# Fitting an antibody to a DUF6883 domain

An arginine on a surface loop is the landmark of this site on a DUF6883 domain-containing protein from Alphaproteobacteria. The binder is an antibody Fv, with its heavy and light chains each numbered sequentially. Every structure here, and every gain, loss or tie, is a computational estimate rather than a measurement.

Target: MATLPNGGRALVEPEKLTGYILNLAHRTGRNKARVFLAALGLSTANANVLGNALSMAAQDSEAILGRTDAFGAHYAVEFVLENEGKRALVRSLWTIRTGEDFPRLVSAFVKDRSDG

Starting antibody: VH: EVQLQQSGPELVKPGASVKISCKASGYTFTDYWMNWVKQSPEKSLEWIGEMDPYDSDTTYNQNFKAKATLTVDQSSSTAYMQLKSLTSEDSAVYYCAREFMDEFIDELTVMGVWGTGTTVTVSS VL: DIQMTQSPASLSASVGATVTITCRTSENVKYNLAWYQQRQGKSPQLLVYAATVLKDGVPSRFSGSGSGTQYSLKINSLQSEDVARYYCQHGLRTPYTFGGGTQLEIK

Here is the predicted structure of the unmutated complex.
Amino acid sequence: MATLPNGGRALVEPEKLTGYILNLAHRTGRNKARVFLAALGLSTANANVLGNALSMAAQDSEAILGRTDAFGAHYAVEFVLENEGKRALVRSLWTIRTGEDFPRLVSAFVKDRSDG
Amino acid sequence: EVQLQQSGPELVKPGASVKISCKASGYTFTDYWMNWVKQSPEKSLEWIGEMDPYDSDTTYNQNFKAKATLTVDQSSSTAYMQLKSLTSEDSAVYYCAREFMDEFIDELTVMGVWGTGTTVTVSS
Amino acid sequence: DIQMTQSPASLSASVGATVTITCRTSENVKYNLAWYQQRQGKSPQLLVYAATVLKDGVPSRFSGSGSGTQYSLKINSLQSEDVARYYCQHGLRTPYTFGGGTQLEIK
Repeated sequence: MATLPNGGRALVEPEKLTGYILNLAHRTGRNKARVFLAALGLSTANANVLGNALSMAAQDSEAILGRTDAFGAHYAVEFVLENEGKRALVRSLWTIRTGEDFPRLVSAFVKDRSDG
Repeated sequence: EVQLQQSGPELVKPGASVKISCKASGYTFTDYWMNWVKQSPEKSLEWIGEMDPYDSDTTYNQNFKAKATLTVDQSSSTAYMQLKSLTSEDSAVYYCAREFMDEFIDELTVMGVWGTGTTVTVSS
Repeated sequence: DIQMTQSPASLSASVGATVTITCRTSENVKYNLAWYQQRQGKSPQLLVYAATVLKDGVPSRFSGSGSGTQYSLKINSLQSEDVARYYCQHGLRTPYTFGGGTQLEIK
């Protein structure tokens, strides 16, 4: 099982969570935010729950290299998150930017099995 | 596969209105912004506007705000664009286009899947 | 509005040649730059997004480059099926705008 390179130094910026992933007003993030709220009861008000889960997954869960391009090396980490009696599979997306040596959270969303 | 099937060609008189449909399939309609684009006979492309089908949140290009009205029908996964007060300058091919989302690179506005196109011809 | 200046307006080259189409923007669009191919009678298709990332299924002879206000689409080993009109587009903020297009022909 390969984990995220330097996952112990993974960066989960709070502004990525509250300003994008859980932000119902964000133009491109609103769709993710709606599903997080419905499936897991997660919102900007309890963003730390998602942030803590992401940080743990970055260290402990299997990471799959997606592609490497001019922006860096991109990885996916999937994990089950449970909150308030609800549970869902979360897919988190990480980049080790060109010129850096640690992963940064780019995005996360609740994975729908029908999306294949 | 993701497909956007548009309604057929329209031949109309000046001053009339047309309503173009764009039927989406192969994805969750309310998960992605829908765009509309005009292609002139000279082949220039102009962005008309975008709509989030979930709540009908809409942004128009100012040049089209008096010309175009974007709507959706969620139950049929169909986006519509109505063009009013048509003139010969509105003769063009009109496309709907779904936003592309890269899994690893966020905050892009890119049109990943284009509809089949609807030719509107305004004749005198 | 962000102006997109695309050049050349038309281009003719032999099969096997390497061609470059450029797109200059009136302000820094960062990585929010896409390239589209439109074959005669067809809808546009996305080739490159984020300035440099090739859409899945697009032949590797296509590549995008650039940053800031200057971007390029390069086609190596030109093929007859590459005859098309090519557009750049920025997505930084509304209104999104397109370059004027480049018509590519085989001589």

That arginine, target Arg27, meets heavy Trp33, Glu50 and Glu99. Heavy CDR-H2 faces target Arg30 and Arg34 on a helix, while CDR-H3 reaches across the target's strands and joins the light chain around target Phe71. Each variant is built on, and compared with, the working design, meaning the best so far.

## Heavy D31G

Heavy Asp31, in CDR-H1, only grazes target Asn31. With glycine here, predicted affinity is essentially unchanged, and the mutation is not kept. Glycine hydrogen-bonds to target Asn31 through its backbone, suggesting that this contact needs no side chain.

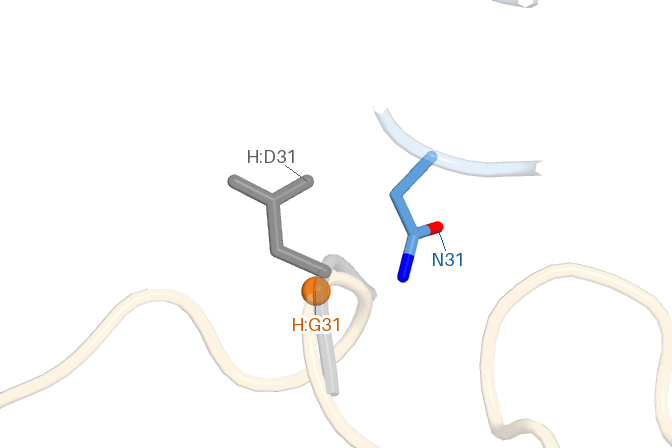
Heavy D31G beside target Asn31, with the old side chain gray, the new one orange and the target blue. Throughout, dashed lines are the polar contacts of just the one model drawn; some don't hold up in repeat predictions, and the text doesn't count them.

## Heavy I105H and E107L

In CDR-H3, heavy Ile105 rests against target Phe71, and heavy Glu107 brushes target His26 and Thr28. Mutating both gives a better predicted binder, which becomes the working design.

Histidine keeps the Phe71 contact and adds a hydrogen bond to target Asp69, while leucine settles against target Tyr20 and Thr28. Heavy Asp106 gains a salt bridge to target Lys32, although heavy Asp55 loses its bridge to target Arg34. Both new side chains seem well matched to their neighbors, but their contributions cannot be separated.

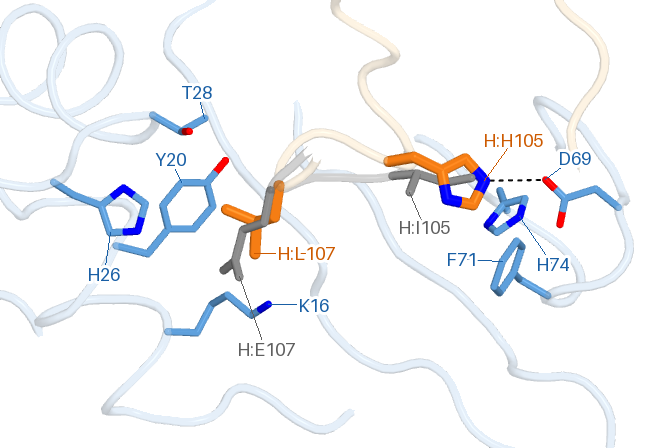
Heavy I105H and E107L among target Tyr20, His26, Thr28, Asp69 and Phe71.

## Light Y96P

Light Tyr96, in CDR-L3, hydrogen-bonds to target Arg27. With proline in its place, the modelled interaction gets weaker, so tyrosine stays. Proline makes no lasting target contact. Heavy Leu108 now touches Arg27, and heavy Asp106 trades its bonds to target Tyr20, Lys32 and Ser107 for one to Thr28. The tyrosine may therefore help position CDR-H3.

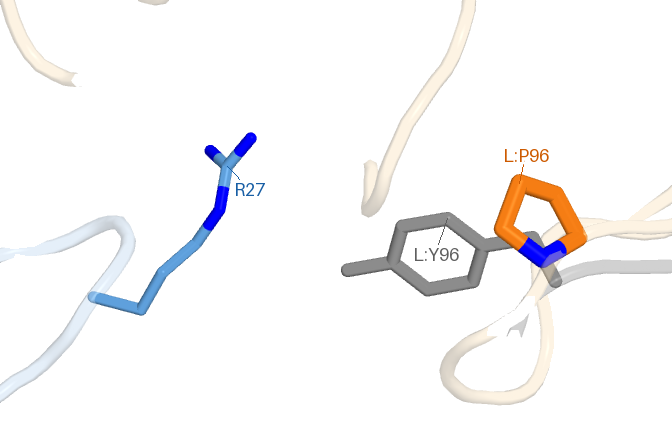
Light Y96P near target Arg27.

## Heavy D106P

Heavy Asp106 lies against target Tyr20, hydrogen-bonds to it and to target Ser107, and pairs with target Lys32. The proline variant is about as likely to bind, by the model, and is not adopted. Its ring contacts target Tyr20 and Val106. Nonpolar packing may offset the lost polar bonds, whose value is reduced by the cost of stripping water from charged groups.

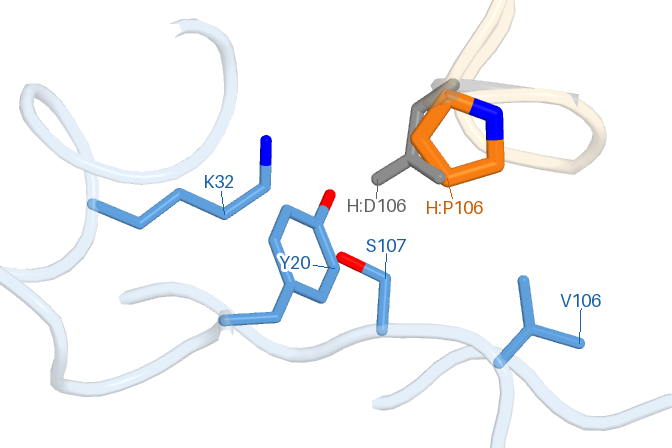
Heavy D106P with target Tyr20, Lys32, Val106 and Ser107.

## Heavy E103D

Heavy Glu103, in CDR-H3, forms a salt bridge with target Arg91 and lies across target Leu93. Shortening it to aspartate makes a far poorer predicted binder, and glutamate is retained. Aspartate scarcely reaches either partner, and heavy Phe104, Asp106 and Leu107 each lose some packing. The charge is unchanged, so reach is the likely issue.

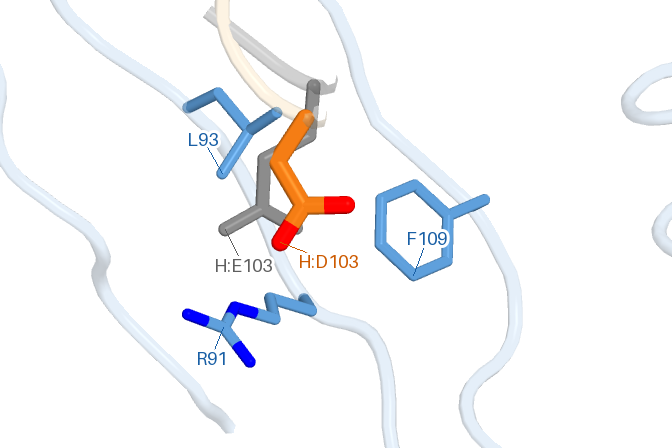
Heavy E103D facing target Arg91, Leu93 and Phe109.

## Heavy W33A and T109I

Heavy Trp33, in CDR-H1, lies against target Arg27 and hydrogen-bonds to its backbone; heavy Thr109, in CDR-H3, just brushes the same arginine. Predicted affinity decreases sharply when both are mutated, and the pair is discarded.

Isoleucine does contact Arg27, and heavy Asp52 moves against target Arg30, but alanine has no persistent partner and heavy Leu107 leaves target Thr28. Loss of the broad indole ring is a plausible cause, though this variant alone cannot assign blame.

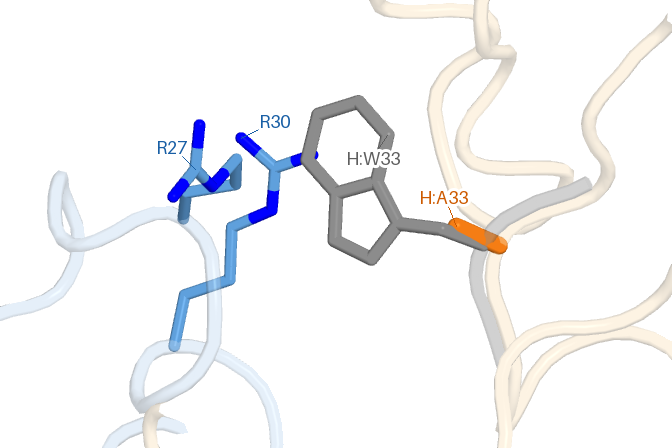
Heavy W33A beside target Arg27 and Arg30.

## Heavy D102G

Heavy Asp102, in CDR-H3, pairs with Arg67 on a target strand. The glycine variant is much less likely to bind, by the model, and is dropped. The complex cannot be placed with confidence, so there are no new contacts to interpret. Losing the salt bridge, loosening the loop, or both could be responsible.

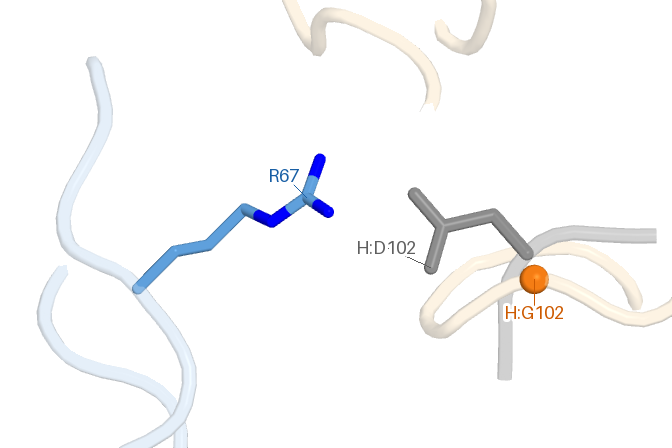
Heavy D102G at target Arg67.

## Light Y96I

Isoleucine now replaces light Tyr96, the hydrogen-bond partner of target Arg27. This variant is inferior by the score and is set aside. Like proline, isoleucine holds no target contact, and heavy Asp106 again swaps its usual polar partners for target Thr28. The shared pattern points to the missing tyrosine more than to proline's backbone constraints.

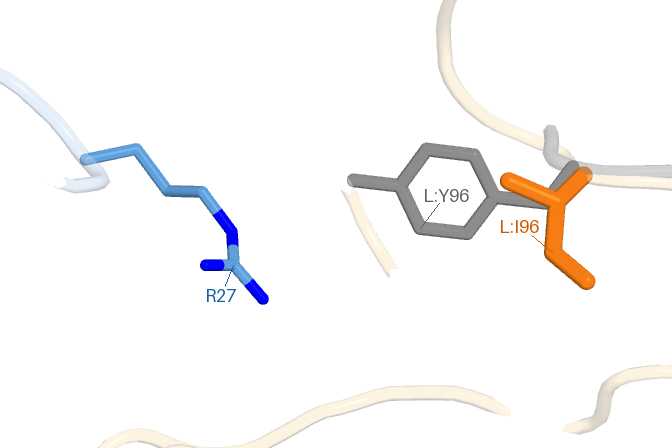
Light Y96I near target Arg27.

## Heavy D57M and L107F

Heavy Asp57, in CDR-H2, forms a salt bridge with target Arg30, and heavy Leu107 nestles against target Tyr20 and Thr28. Together the mutations weaken the modelled interaction, and neither is kept.

Methionine touches Arg30 but cannot pair with its charge, and phenylalanine finds no stable contact despite its size. Heavy His105 gains a hydrogen bond to target Arg67, apparently too little to compensate. Either mutation could account for the decline.

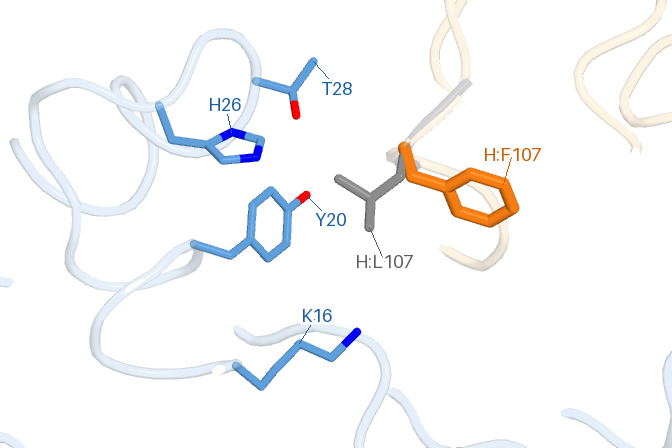
Heavy L107F with target Lys16, Tyr20, His26 and Thr28.

## Light Y49L

Light Tyr49, a framework residue, makes only glancing contact with target Arg67. Leucine leaves predicted affinity about level and is not carried forward. It has no regular target partner, so the original contact probably contributes little.

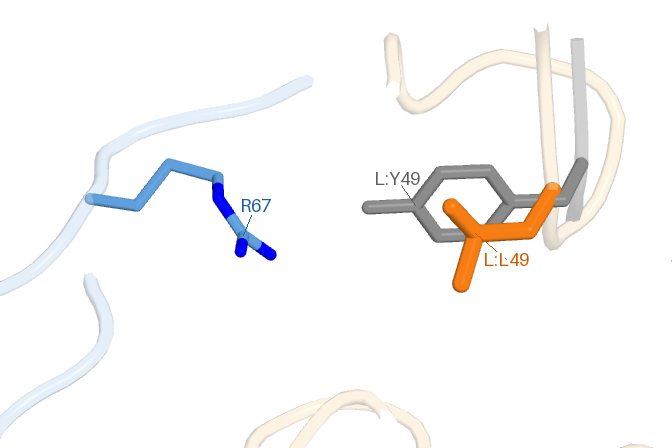
Light Y49L near target Arg67.

## Heavy T109I

Heavy Thr109, at the fringe of target Arg27, is now mutated alone. Predicted affinity increases, and this variant becomes the working design. Isoleucine fits against the arginine, whose long side chain offers nonpolar surface as well as charge. The result also implicates W33A in the earlier double mutant's steep decline.

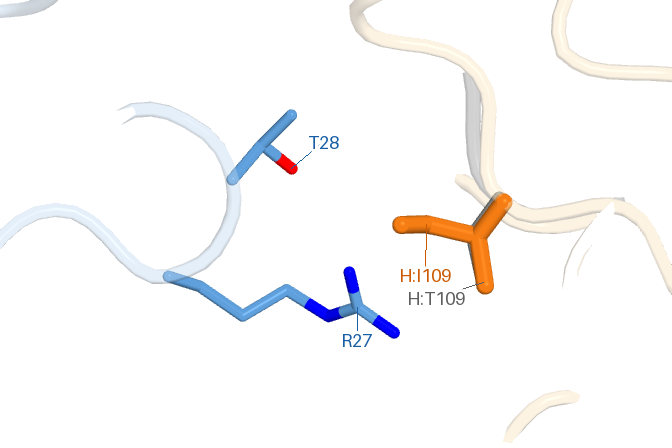
Heavy T109I beside target Arg27 and Thr28.

## Heavy D31E and light Y31P

Heavy Asp31 now bonds to target Asn31 through its backbone and sits near the like charge of target Asp112. Light Tyr31, in CDR-L1, touches target Phe71. The double mutant is a comparable predicted binder, so the working design stands. Glutamate preserves both the backbone bond and the nearby like charge, and proline still meets Phe71, which may explain the tie.

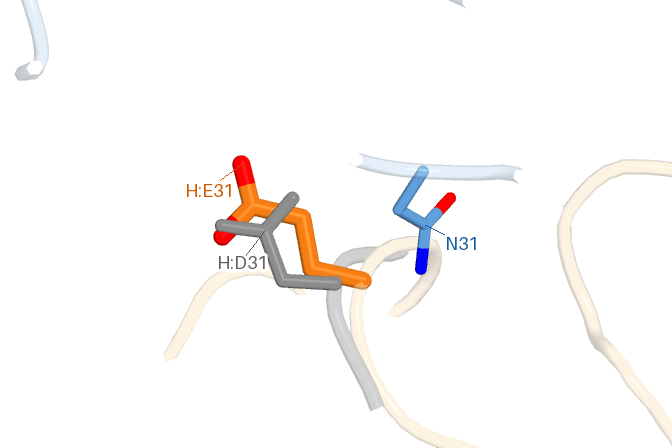
Heavy D31E beside target Asn31.

## Heavy D106P and light K55E

Proline again replaces heavy Asp106, the partner of target Tyr20, Lys32 and Ser107. It is paired with a charge reversal at light Lys55, a CDR-L2 residue with no sustained target contact. The combination is less likely to bind, by the model, and is not kept.

Proline now contacts only target Val106, light Glu55 remains unengaged, and heavy Asp52 loses its salt bridge to target Arg34. D106P was neutral in an earlier background, but the contacts do not reveal whether K55E or the altered context makes the difference.

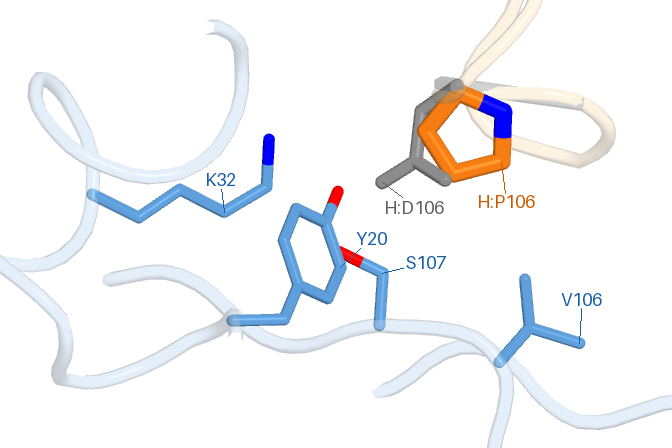
Heavy D106P among target Tyr20, Lys32, Val106 and Ser107.

## Heavy E99W

Heavy Glu99, at the base of CDR-H3, forms a salt bridge with target Arg27. With tryptophan, the modelled interaction gets much weaker, and glutamate stays. The indole touches target Thr28, while heavy Leu107 and Ile109 lose their hold on Thr28 and Arg27, respectively. Heavy Asp55 regains its bridge to target Arg34, but the bulky ring probably both crowds its neighbors and deprives Arg27 of a countercharge.

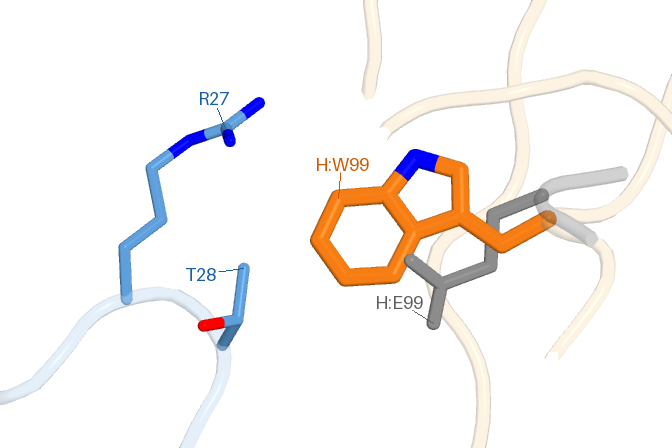
Heavy E99W with target Arg27 and Thr28.

## Light V53I

Light Val53, in CDR-L2, sits against target Phe71 in the working design. The isoleucine variant is superior by the score and takes over as the working design. It keeps that contact and also reaches target Asp69. The extra carbon likely fills space while preserving valine's branched shape.

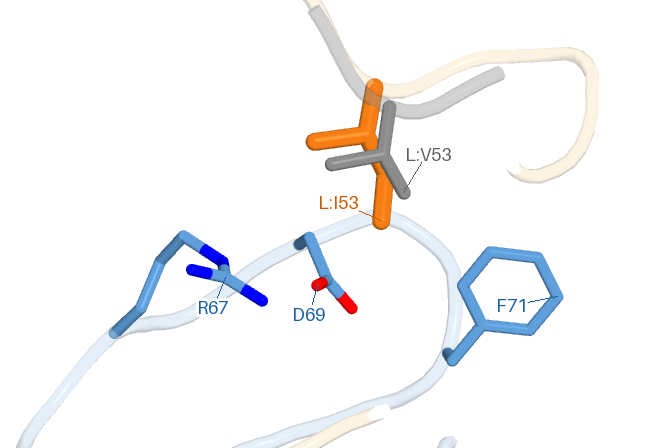
Light V53I near target Arg67, Asp69 and Phe71.

## Heavy L107D

Heavy Leu107 covers part of target Tyr20 and Thr28. Aspartate gives a poorer predicted binder, so leucine remains. The new side chain only skims Tyr20, although heavy Trp33 picks up contact with target Arg30. Glutamate and phenylalanine also failed to pack here, suggesting that this patch suits a medium-sized aliphatic group.

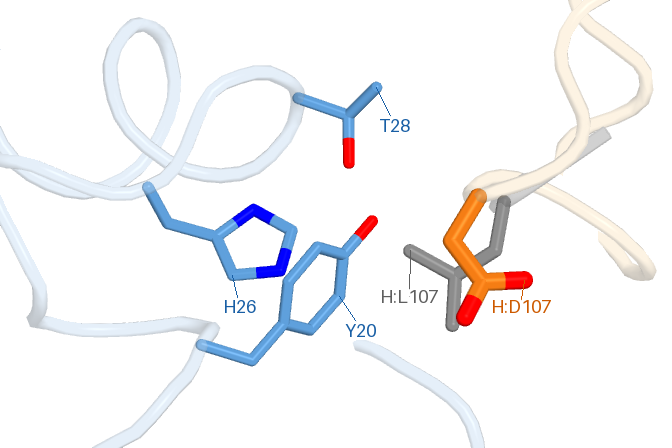
Heavy L107D beside target Tyr20, His26 and Thr28.

## Heavy F104Y

Heavy Phe104, in CDR-H3, lies on the target's strands at Gly66, His74, Tyr75 and Leu93. Tyrosine leaves the modelled interaction about as strong and is not adopted. It keeps these contacts except Tyr75, and its hydroxyl gains no hydrogen bond to the target. The shared ring probably does the work.

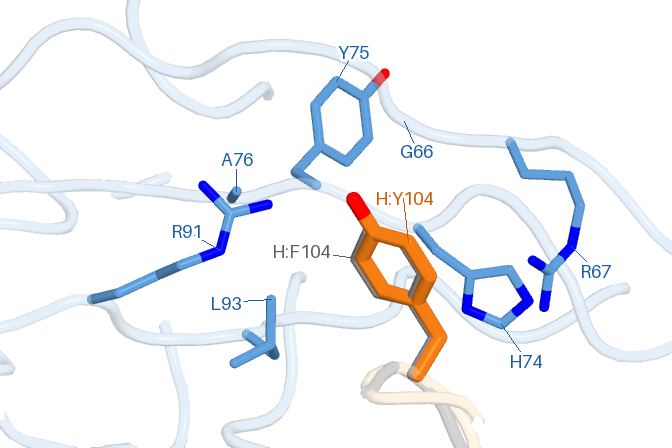
Heavy F104Y over target Gly66, His74, Tyr75 and Leu93.

## The resulting design

The best design carries heavy I105H, E107L and T109I with light V53I. It is a far better predicted binder than the starting antibody, and its interface is modelled with confidence.

Final antibody: VH: EVQLQQSGPELVKPGASVKISCKASGYTFTDYWMNWVKQSPEKSLEWIGEMDPYDSDTTYNQNFKAKATLTVDQSSSTAYMQLKSLTSEDSAVYYCAREFMDEFHDLLIVMGVWGTGTTVTVSS VL: DIQMTQSPASLSASVGATVTITCRTSENVKYNLAWYQQRQGKSPQLLVYAATILKDGVPSRFSGSGSGTQYSLKINSLQSEDVARYYCQHGLRTPYTFGGGTQLEIK

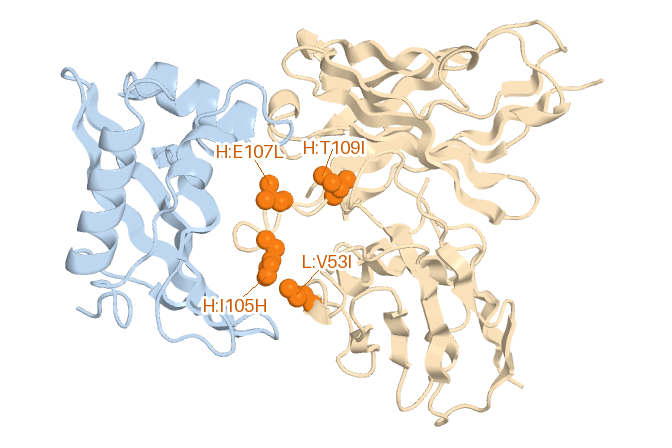
The final complex, with the target pale blue, the antibody pale orange and side chains that differ from the start as orange spheres.

## What this target wants

The predictions favor acidic side chains placed to reach the target's arginines: heavy Glu99 at Arg27, Asp102 at Arg67 and the full length of Glu103 at Arg91. Heavy Glu50 and the CDR-H2 aspartates add salt bridges, though their individual worth is untested. Target Arg27 is best enclosed as well, by the ring of heavy Trp33, the aliphatic surface of heavy Ile109 and a hydrogen bond from light Tyr96.

Elsewhere, the model favors close fit: an aromatic ring at heavy 104, leucine at heavy 107, and light Ile53 against target Asp69 and Phe71, where heavy His105 also supplies a hydrogen bond. Heavy 31 and light 49 appear tolerant of change, while proline at heavy 106 is neutral at best.

The changes to avoid, on these predictions, are shortening or removing the acids at heavy 99, 102 and 103, stripping the rings from heavy 33 or light 96, and placing an acid at heavy 107.